A single tryptophan sits among the helices of FliS, a flagellar secretion chaperone from Paenibacillus, in a site that mixes greasy patches with charged side chains. Our binder is a helical miniprotein of 80 residues.

Target: MEQRAQNHYMTTQVQTASPGELTLMLYNGCIKFVKLAKSSIEQAKPDDKHQHIVRAQNIIEELQVTLNMEYDISKNLFSLYDYMLHLLNQSDMRKDVEPLIECLGLLTGLRDTWGEAVKEVKLNNKVSI

Starting binder: MSESENRKELSAKLDELREKLKSGDSSEELIENARAFAKASLKLLKDEVLDAYSGDDESDEEDEKMKEMIEKLIEELEEQ

Co-folded model of the target and the binder:
């Protein structure tokens, strides 16, 4: 049963890393749009602000609709995503940076937590061989 | 329901998430969620996220590195 262990290990690493890194890139992109929206409010550019908020919302909505709700972790994520969408709506309606600052806090916390989880999965795969 | 009670509930949910992810068992669930939306995520990366890093007036080296990472990941996933 000596399938090339290197091929199995590399395939598992690539599949695990790639989906996890996609999520990290989406969080980073969402953070960038929220920061751009904040800057747009500070520069009194409401059309740019709206576009940036909508783009951030699109990312969060996609993350939310694809959750596998059989997992308990997905229920926590769903609630957090709901609240972030609410904050983005409040900022868009009020032209107010305060909901964006709170949304950024949640987004960076999620991104950092995801980054740690992806790193742990990569380390375990290396060690197991 | 007051906003203070909502914030307490959300803070507890974030703490539970961090605790579950530190255990390692939930990391596989997190990765499975990421696999479930990989196709849609690729479209968002191509159509939305790259634009965030391309339109900066004051982008730094971190933004350029992020853009290159995203482009490379898109290319790798499209080869499959």
């Amino acid at each position: 049963m000596e399938q090339r262990a290197q091929n199995h290990y590399m395939t598992t690493q690539v599949q695990t890393a790639s989906p996890g890194e996609l999520t990290l890139m989406l969080y980073n992109g969402c953070i960038k749009f929220v920061k751009l929206a904040k800057s747009s409010i500070e520069q009194a550019k409401p059309d740019d602000k709206h576009q940036h908020i909508v783009r951030a919302q699109n990312i969060i909505e996609e993350l939310q609709v694809t959750l596998n709700m059989e997992y308990d972790i997905s229920k926590n994520l769903f609630s957090l995503y709901d609240y972030m969408l609410h904050l983005l709506n409040q900022s868009d309606m009020r032209k107010d940076v305060e909901p964006l600052i709170e949304c950024l806090g949640l987004l960076t916390g999620l991104r950092d937590t995801w980054g740690e989880a992806v790193k742990e999965v990569k380390l375990n795969n290396k060690v197991s061989i | 329901m007051s906003e203070s009670e909502n914030r307490k509930e959300l803070s507890a949910k974030l703490d539970e998430l961090r605790e579950k992810l530190k255990s390692g068992d939930s990391s596989e669930e997190l990765i499975e969620n990421a696999r479930a939306f990989a196709k849609a995520s690729l479209k968002l990366l191509k159509d939305e996220v790259l634009d965030a890093y391309s339109g900066d007036d004051e982008s730094d080296e971190e933004d350029e590195k992020m853009k290159e990472m995203i482009e490379k990941l898109i290319e790798e996933l499209e080869e499959q």

All structures and effects here are computed, and none has been confirmed by experiment.

What does L45A/Y53F do? In the binder's second helix, L45 rests on target L22 and L26, while Y53 lies against target K32 and hydrogen-bonds to the N28 backbone.

Prediction: The pair is expected to reduce affinity, and no reliable pose emerges. Losing nonpolar bulk or the tyrosine hydroxyl could each be responsible.

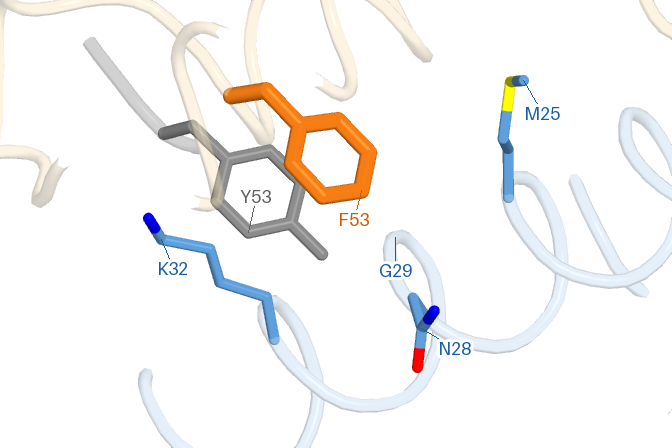
Y53F near target M25, N28, G29 and K32, with the old side chain gray, the new one orange and the target blue. In every panel, a dashed line is a polar contact in that particular model; the discussion ignores those that don't recur across predictions.

How does L17W/L44F fare? L17, in the first helix, touches target I73 and L77; L44, in the second, touches target E62.

Prediction: This is expected to be a weaker binder, with no dependable placement. Either aromatic ring may be too bulky.

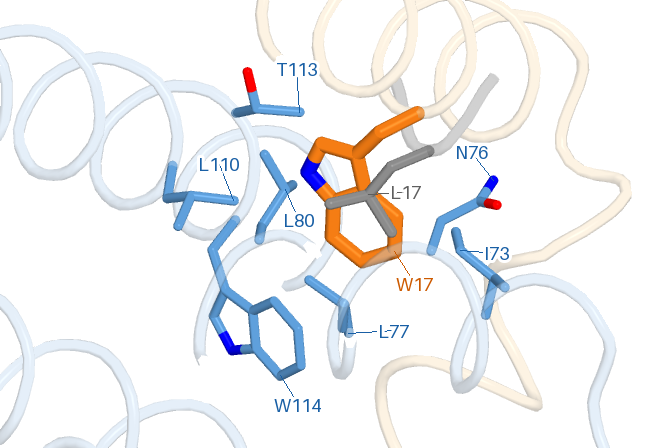
L17W near target I73, L77 and W114.

What about R35M? This second-helix arginine leans on target P19.

Prediction: The change is predicted to be deleterious, leaving the pose uncertain. Methionine keeps a long chain but drops the charge, which may matter, though the proline contact doesn't explain why.

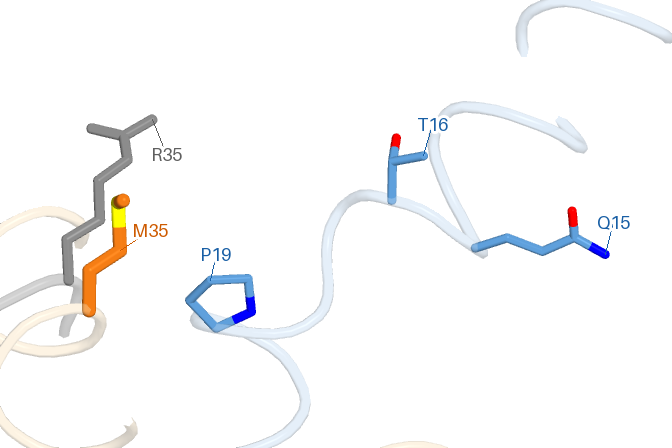
R35M near target Q15, T16 and P19.

What happens with A38Q/A40V? Both alanines are in the second helix, A38 against target L22 and A40 just grazing target E62.

Prediction: Affinity is expected to rise greatly, making this the best design so far. Q38 keeps the L22 contact, V40 settles against E62, and the first helix gains contacts with target E102, G109 and T113. The larger side chains probably fill spare room, though their shares can't be separated.

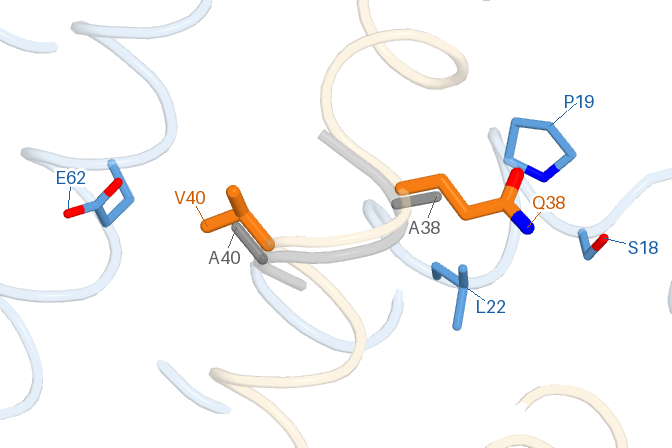
A38Q/A40V near target S18, P19, L22 and E62.

What does E29W do? E29, early in the second helix, lies against target Y71.

Prediction: It is expected to reduce affinity. The tryptophan adds target I73, S74, L77 and W114 to its contacts, but the binder shifts and its first helix loses links to target D72, N76 and T113. The local gain seems to cost the wider fit.

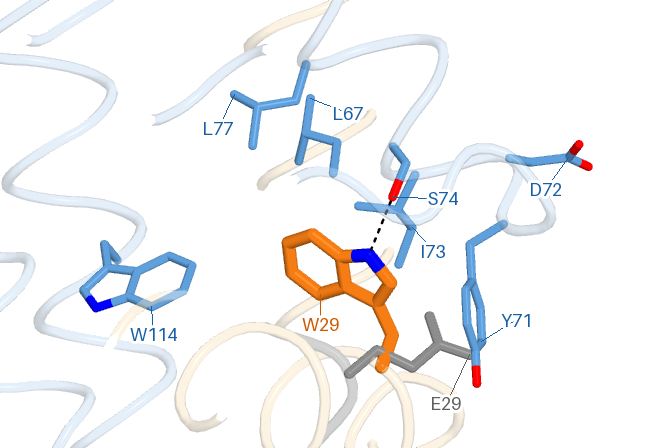
E29W near target Y71, I73, S74, L77 and W114.

And K20E/Q38N? K20, in the first helix, forms a salt bridge with target D72 and a hydrogen bond with N76; Q38 touches target L22.

Prediction: The pair is predicted to be deleterious. Both new residues only skim the target. Placing an acid near D72 and shortening the reach toward L22 are both plausible causes.

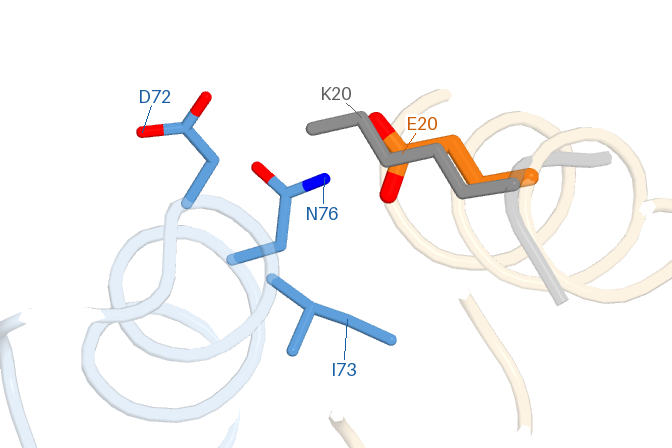
K20E near target D72, I73 and N76.

How does R35W/L44N compare? R35 rests on target P19, and L44 now spans target L26 and E62.

Prediction: This is expected to be a much weaker binder, without a trustworthy pose. It again removes the arginine, and also puts a polar group at a partly greasy contact; either could hurt.

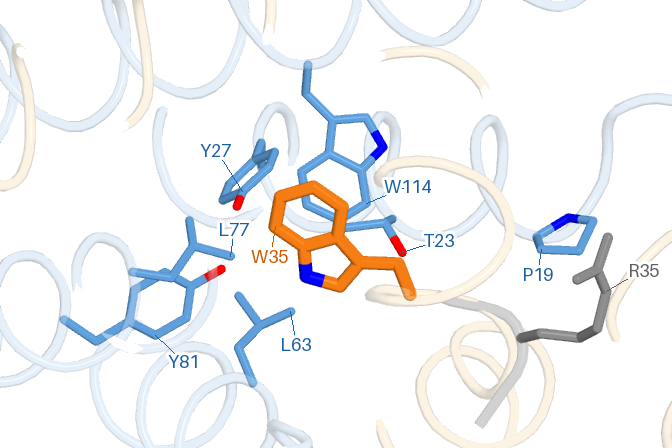
R35W overlaid on the earlier design's pose, near target P19, T23 and W114.

What follows from L30D/D56E? L30, in the second helix, sits against target I73 and W114; D56, in a binder loop, has no lasting target contact.

Prediction: Reduced affinity is expected. D30 hydrogen-bonds to target Y71 and E56 stays uninvolved, while the binder shifts and loses contacts with target Y83 and E102. A charge replacing leucine at a hydrophobic patch is the likelier cause.

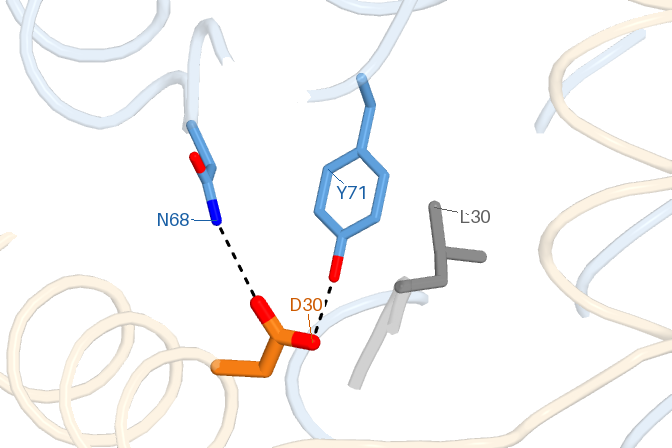
L30D near target N68 and Y71, with the old binder overlaid on the new pose.

What does L42N do? This second-helix leucine only brushes target L22.

Prediction: The change is predicted to be strongly deleterious. N42 has no steady target contact, and the first helix loses interactions with target D72, N76 and L80. So light a contact hardly explains this; perhaps leucine supports the binder's own fold.

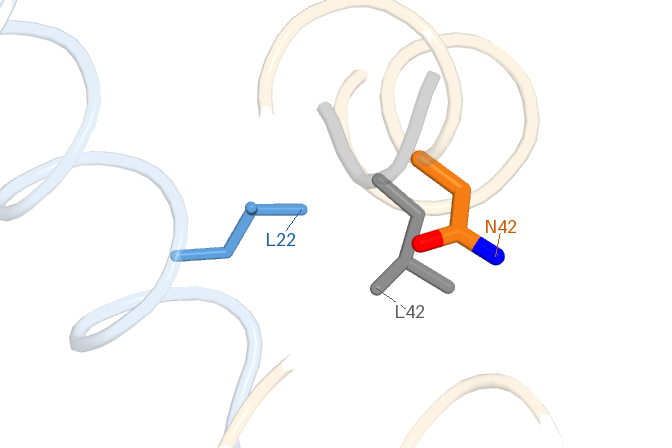
L42N near target L22.

What about R7A/D51P? Both make salt bridges, R7 from the first helix to target E102 and D51 from the second to target R55.

Prediction: The pair is predicted to be neutral and is not kept. Both bridges vanish, suggesting that these outlying charge pairs contribute little.

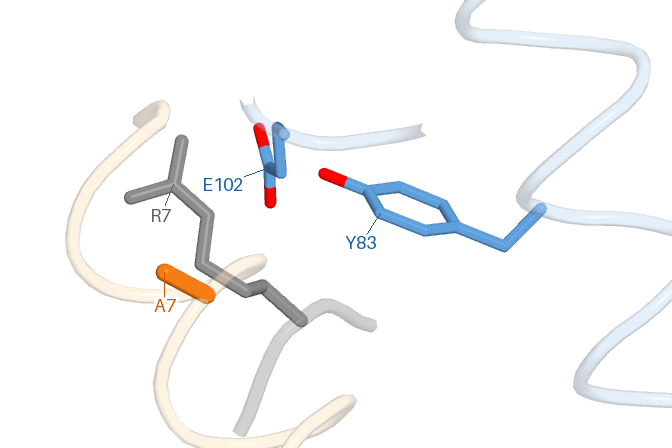
R7A near target Y83 and E102.

How does S26Q fare? S26, at the start of the second helix, grazes target I73.

Prediction: Affinity is expected to stay about level, so serine remains. Glutamine merely skims target D72 and I73, probably pointing mostly into solvent.

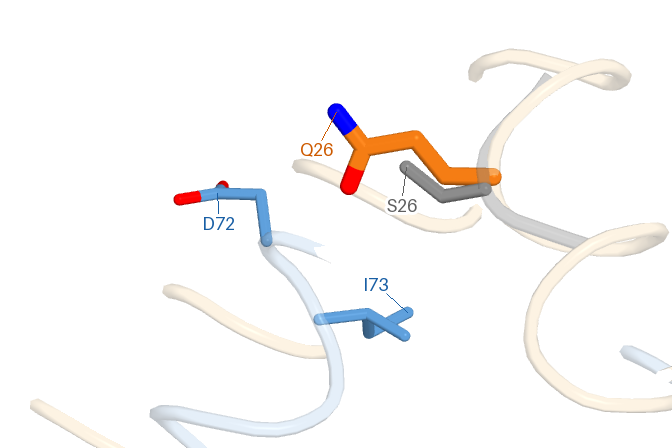
S26Q near target D72 and I73.

What happens with F37Q/L77Y? F37, in the second helix, touches target L26, E62, L63 and T66; binder L77, in the third, touches target L22.

Prediction: This is expected to be a much stronger binder and becomes the best design so far. Q37 hydrogen-bonds to target T66 and the L63 backbone. Y77 keeps L22 and reaches target A17 and S18, bonding to the S18 backbone. Both pair packing with hydrogen bonds, which may suit these partly polar spots, but neither is tested alone.

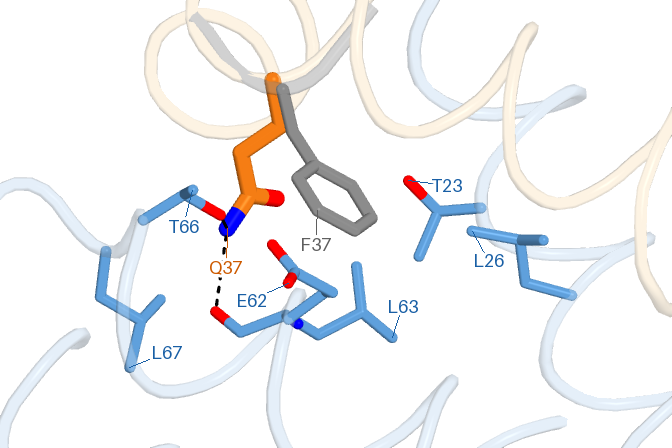
F37Q near target L26, E62, L63 and T66.

And L10M? L10, in the first helix, rests on target Y83.

Prediction: The change is predicted to be beneficial and is carried forward. Methionine touches target L80 and L106 as well as Y83, so its flexible chain may fit this hydrophobic patch better.

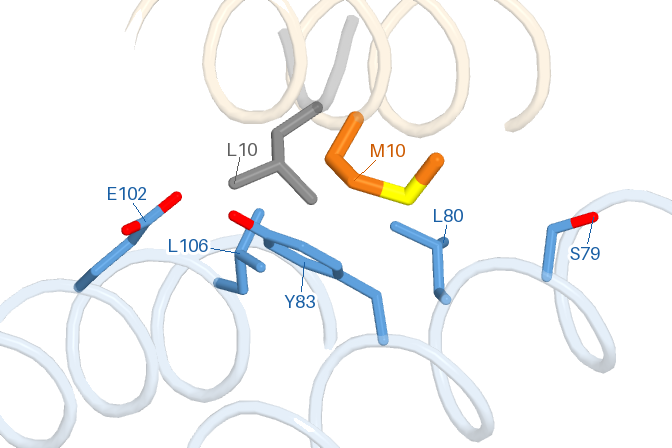
L10M near target L80, Y83 and L106.

What does R7H do? R7 still forms its salt bridge with target E102.

Prediction: A neutral effect is predicted, and arginine stays. Histidine hydrogen-bonds to E102 instead, again suggesting that the bridge is dispensable.

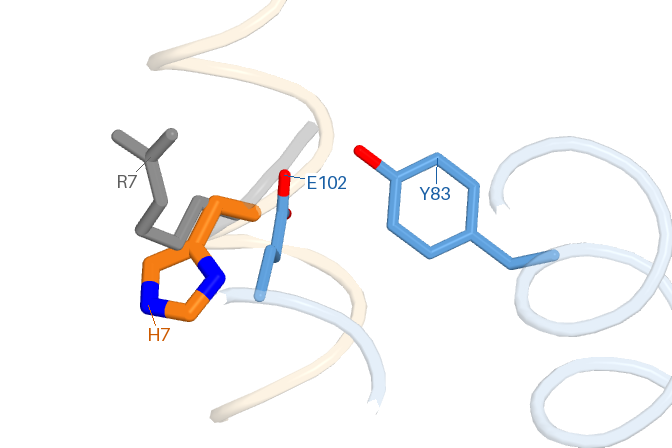
R7H near target Y83 and E102.

What about E3Y/M10S? In the first helix, E3 pairs with target R94, and M10 touches target L80, Y83 and L106.

Prediction: Affinity is expected to change little, and neither change is kept. Y3 makes no lasting contact, while S10 retains L106 and hydrogen-bonds to target E102. That bond and rearranged contacts nearby may offset the lost packing, so methionine is apparently not the only solution.

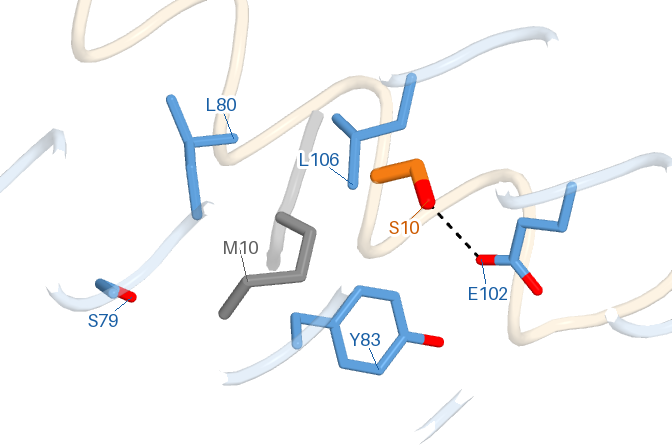
M10S near target L80, Y83, E102 and L106.

How does E29L compare? E29 still lies against target Y71.

Prediction: It is predicted to be neutral, so glutamate stays. Leucine also rests on Y71, suggesting that charge matters little here and that tryptophan's trouble was bulk.

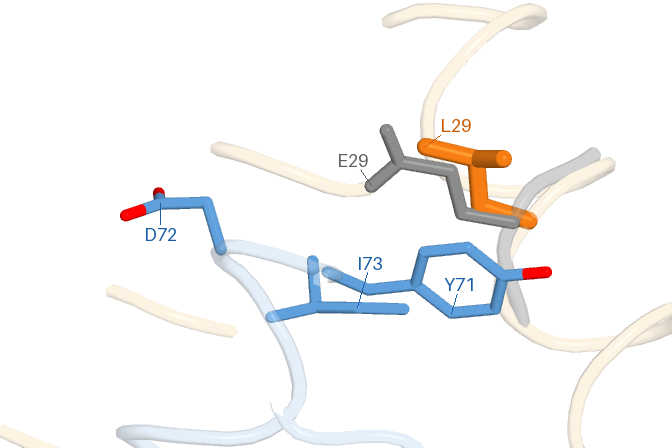
E29L near target Y71, D72 and I73.

What follows from E48V/M69L? E48, in the second helix, pairs with target R55 and touches I59; M69, in the third, touches target M25.

Prediction: A similar binder is expected, and the pair is set aside. V48 meets target F33, R55 and I59, perhaps making up for the salt bridge, while L69 preserves the M25 contact.

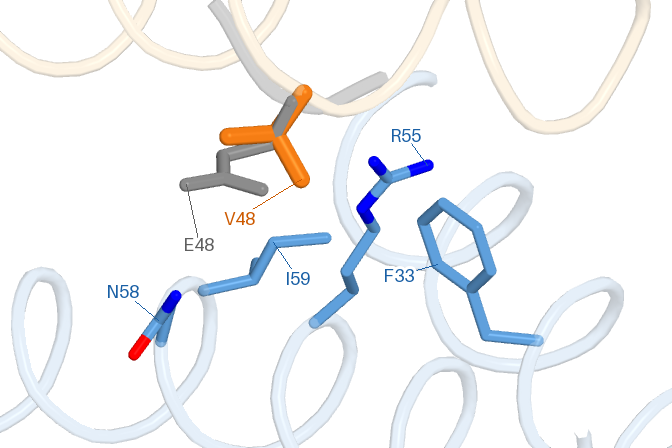
E48V near target F33, R55 and I59.

What does R7N/S41N do? R7 pairs with target E102, and S41, in the second helix, sits against target L22.

Prediction: The pair is expected to reduce affinity. N7 touches E102 without a salt bridge; N41 adds target L26 and a hydrogen bond to T23. Since other replacements of R7 are tolerated, suspicion falls on N41, which may crowd a polar group among leucines.

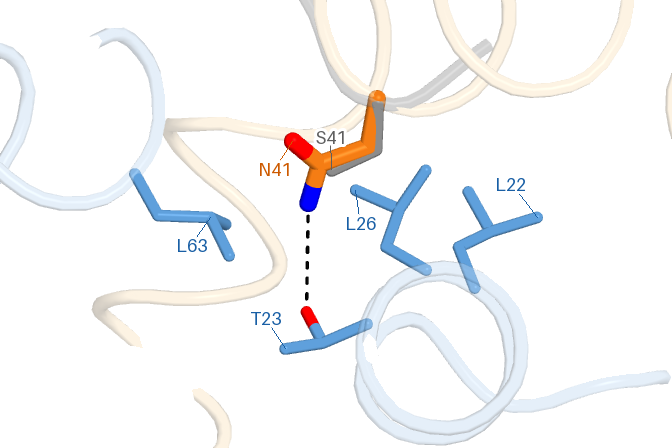
S41N near target L22, T23 and L26.

The best design overall carries L10M/F37Q/A38Q/A40V/L77Y. It is predicted to bind far more strongly than the start, with a confidently modelled interface.

Final binder: MSESENRKEMSAKLDELREKLKSGDSSEELIENARAQQKVSLKLLKDEVLDAYSGDDESDEEDEKMKEMIEKLIEEYEEQ

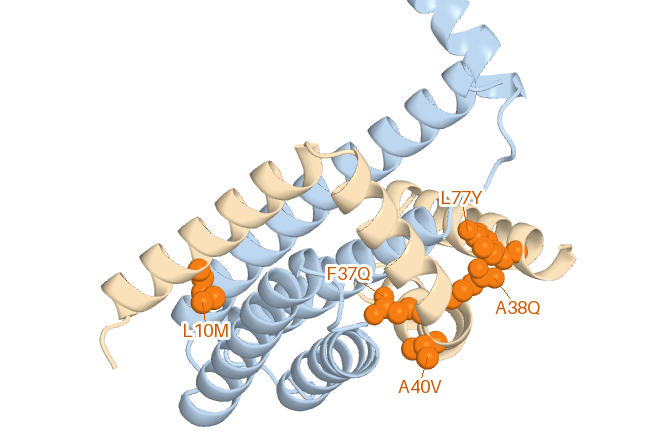
The final complex, with the target pale blue, the binder pale orange and the changed side chains as orange spheres.

So what does FliS want? The predictions favor a second helix fitted closely over target L22, M25 and L26, with leucines at binder positions 42, 44 and 45, a small S41, and the Q38/V40 pair. They favor side chains that both pack and hydrogen-bond, as Q37 does at target T66 and Y77 at the target's 17–18 loop. Elsewhere, they support nonpolar L30 against target W114 and M10 against target L80, Y83 and L106, and suggest keeping R35 and probably K20.

The salt bridges from binder positions 3, 7, 48 and 51 look negotiable. The predictions warn against asparagine at 42 and tryptophan at 29 and, less certainly because they come in pairs, against acids at 20 or 30 and large rings at 17 or 44. Extra contacts appear to help only when the rest of the binder stays well seated.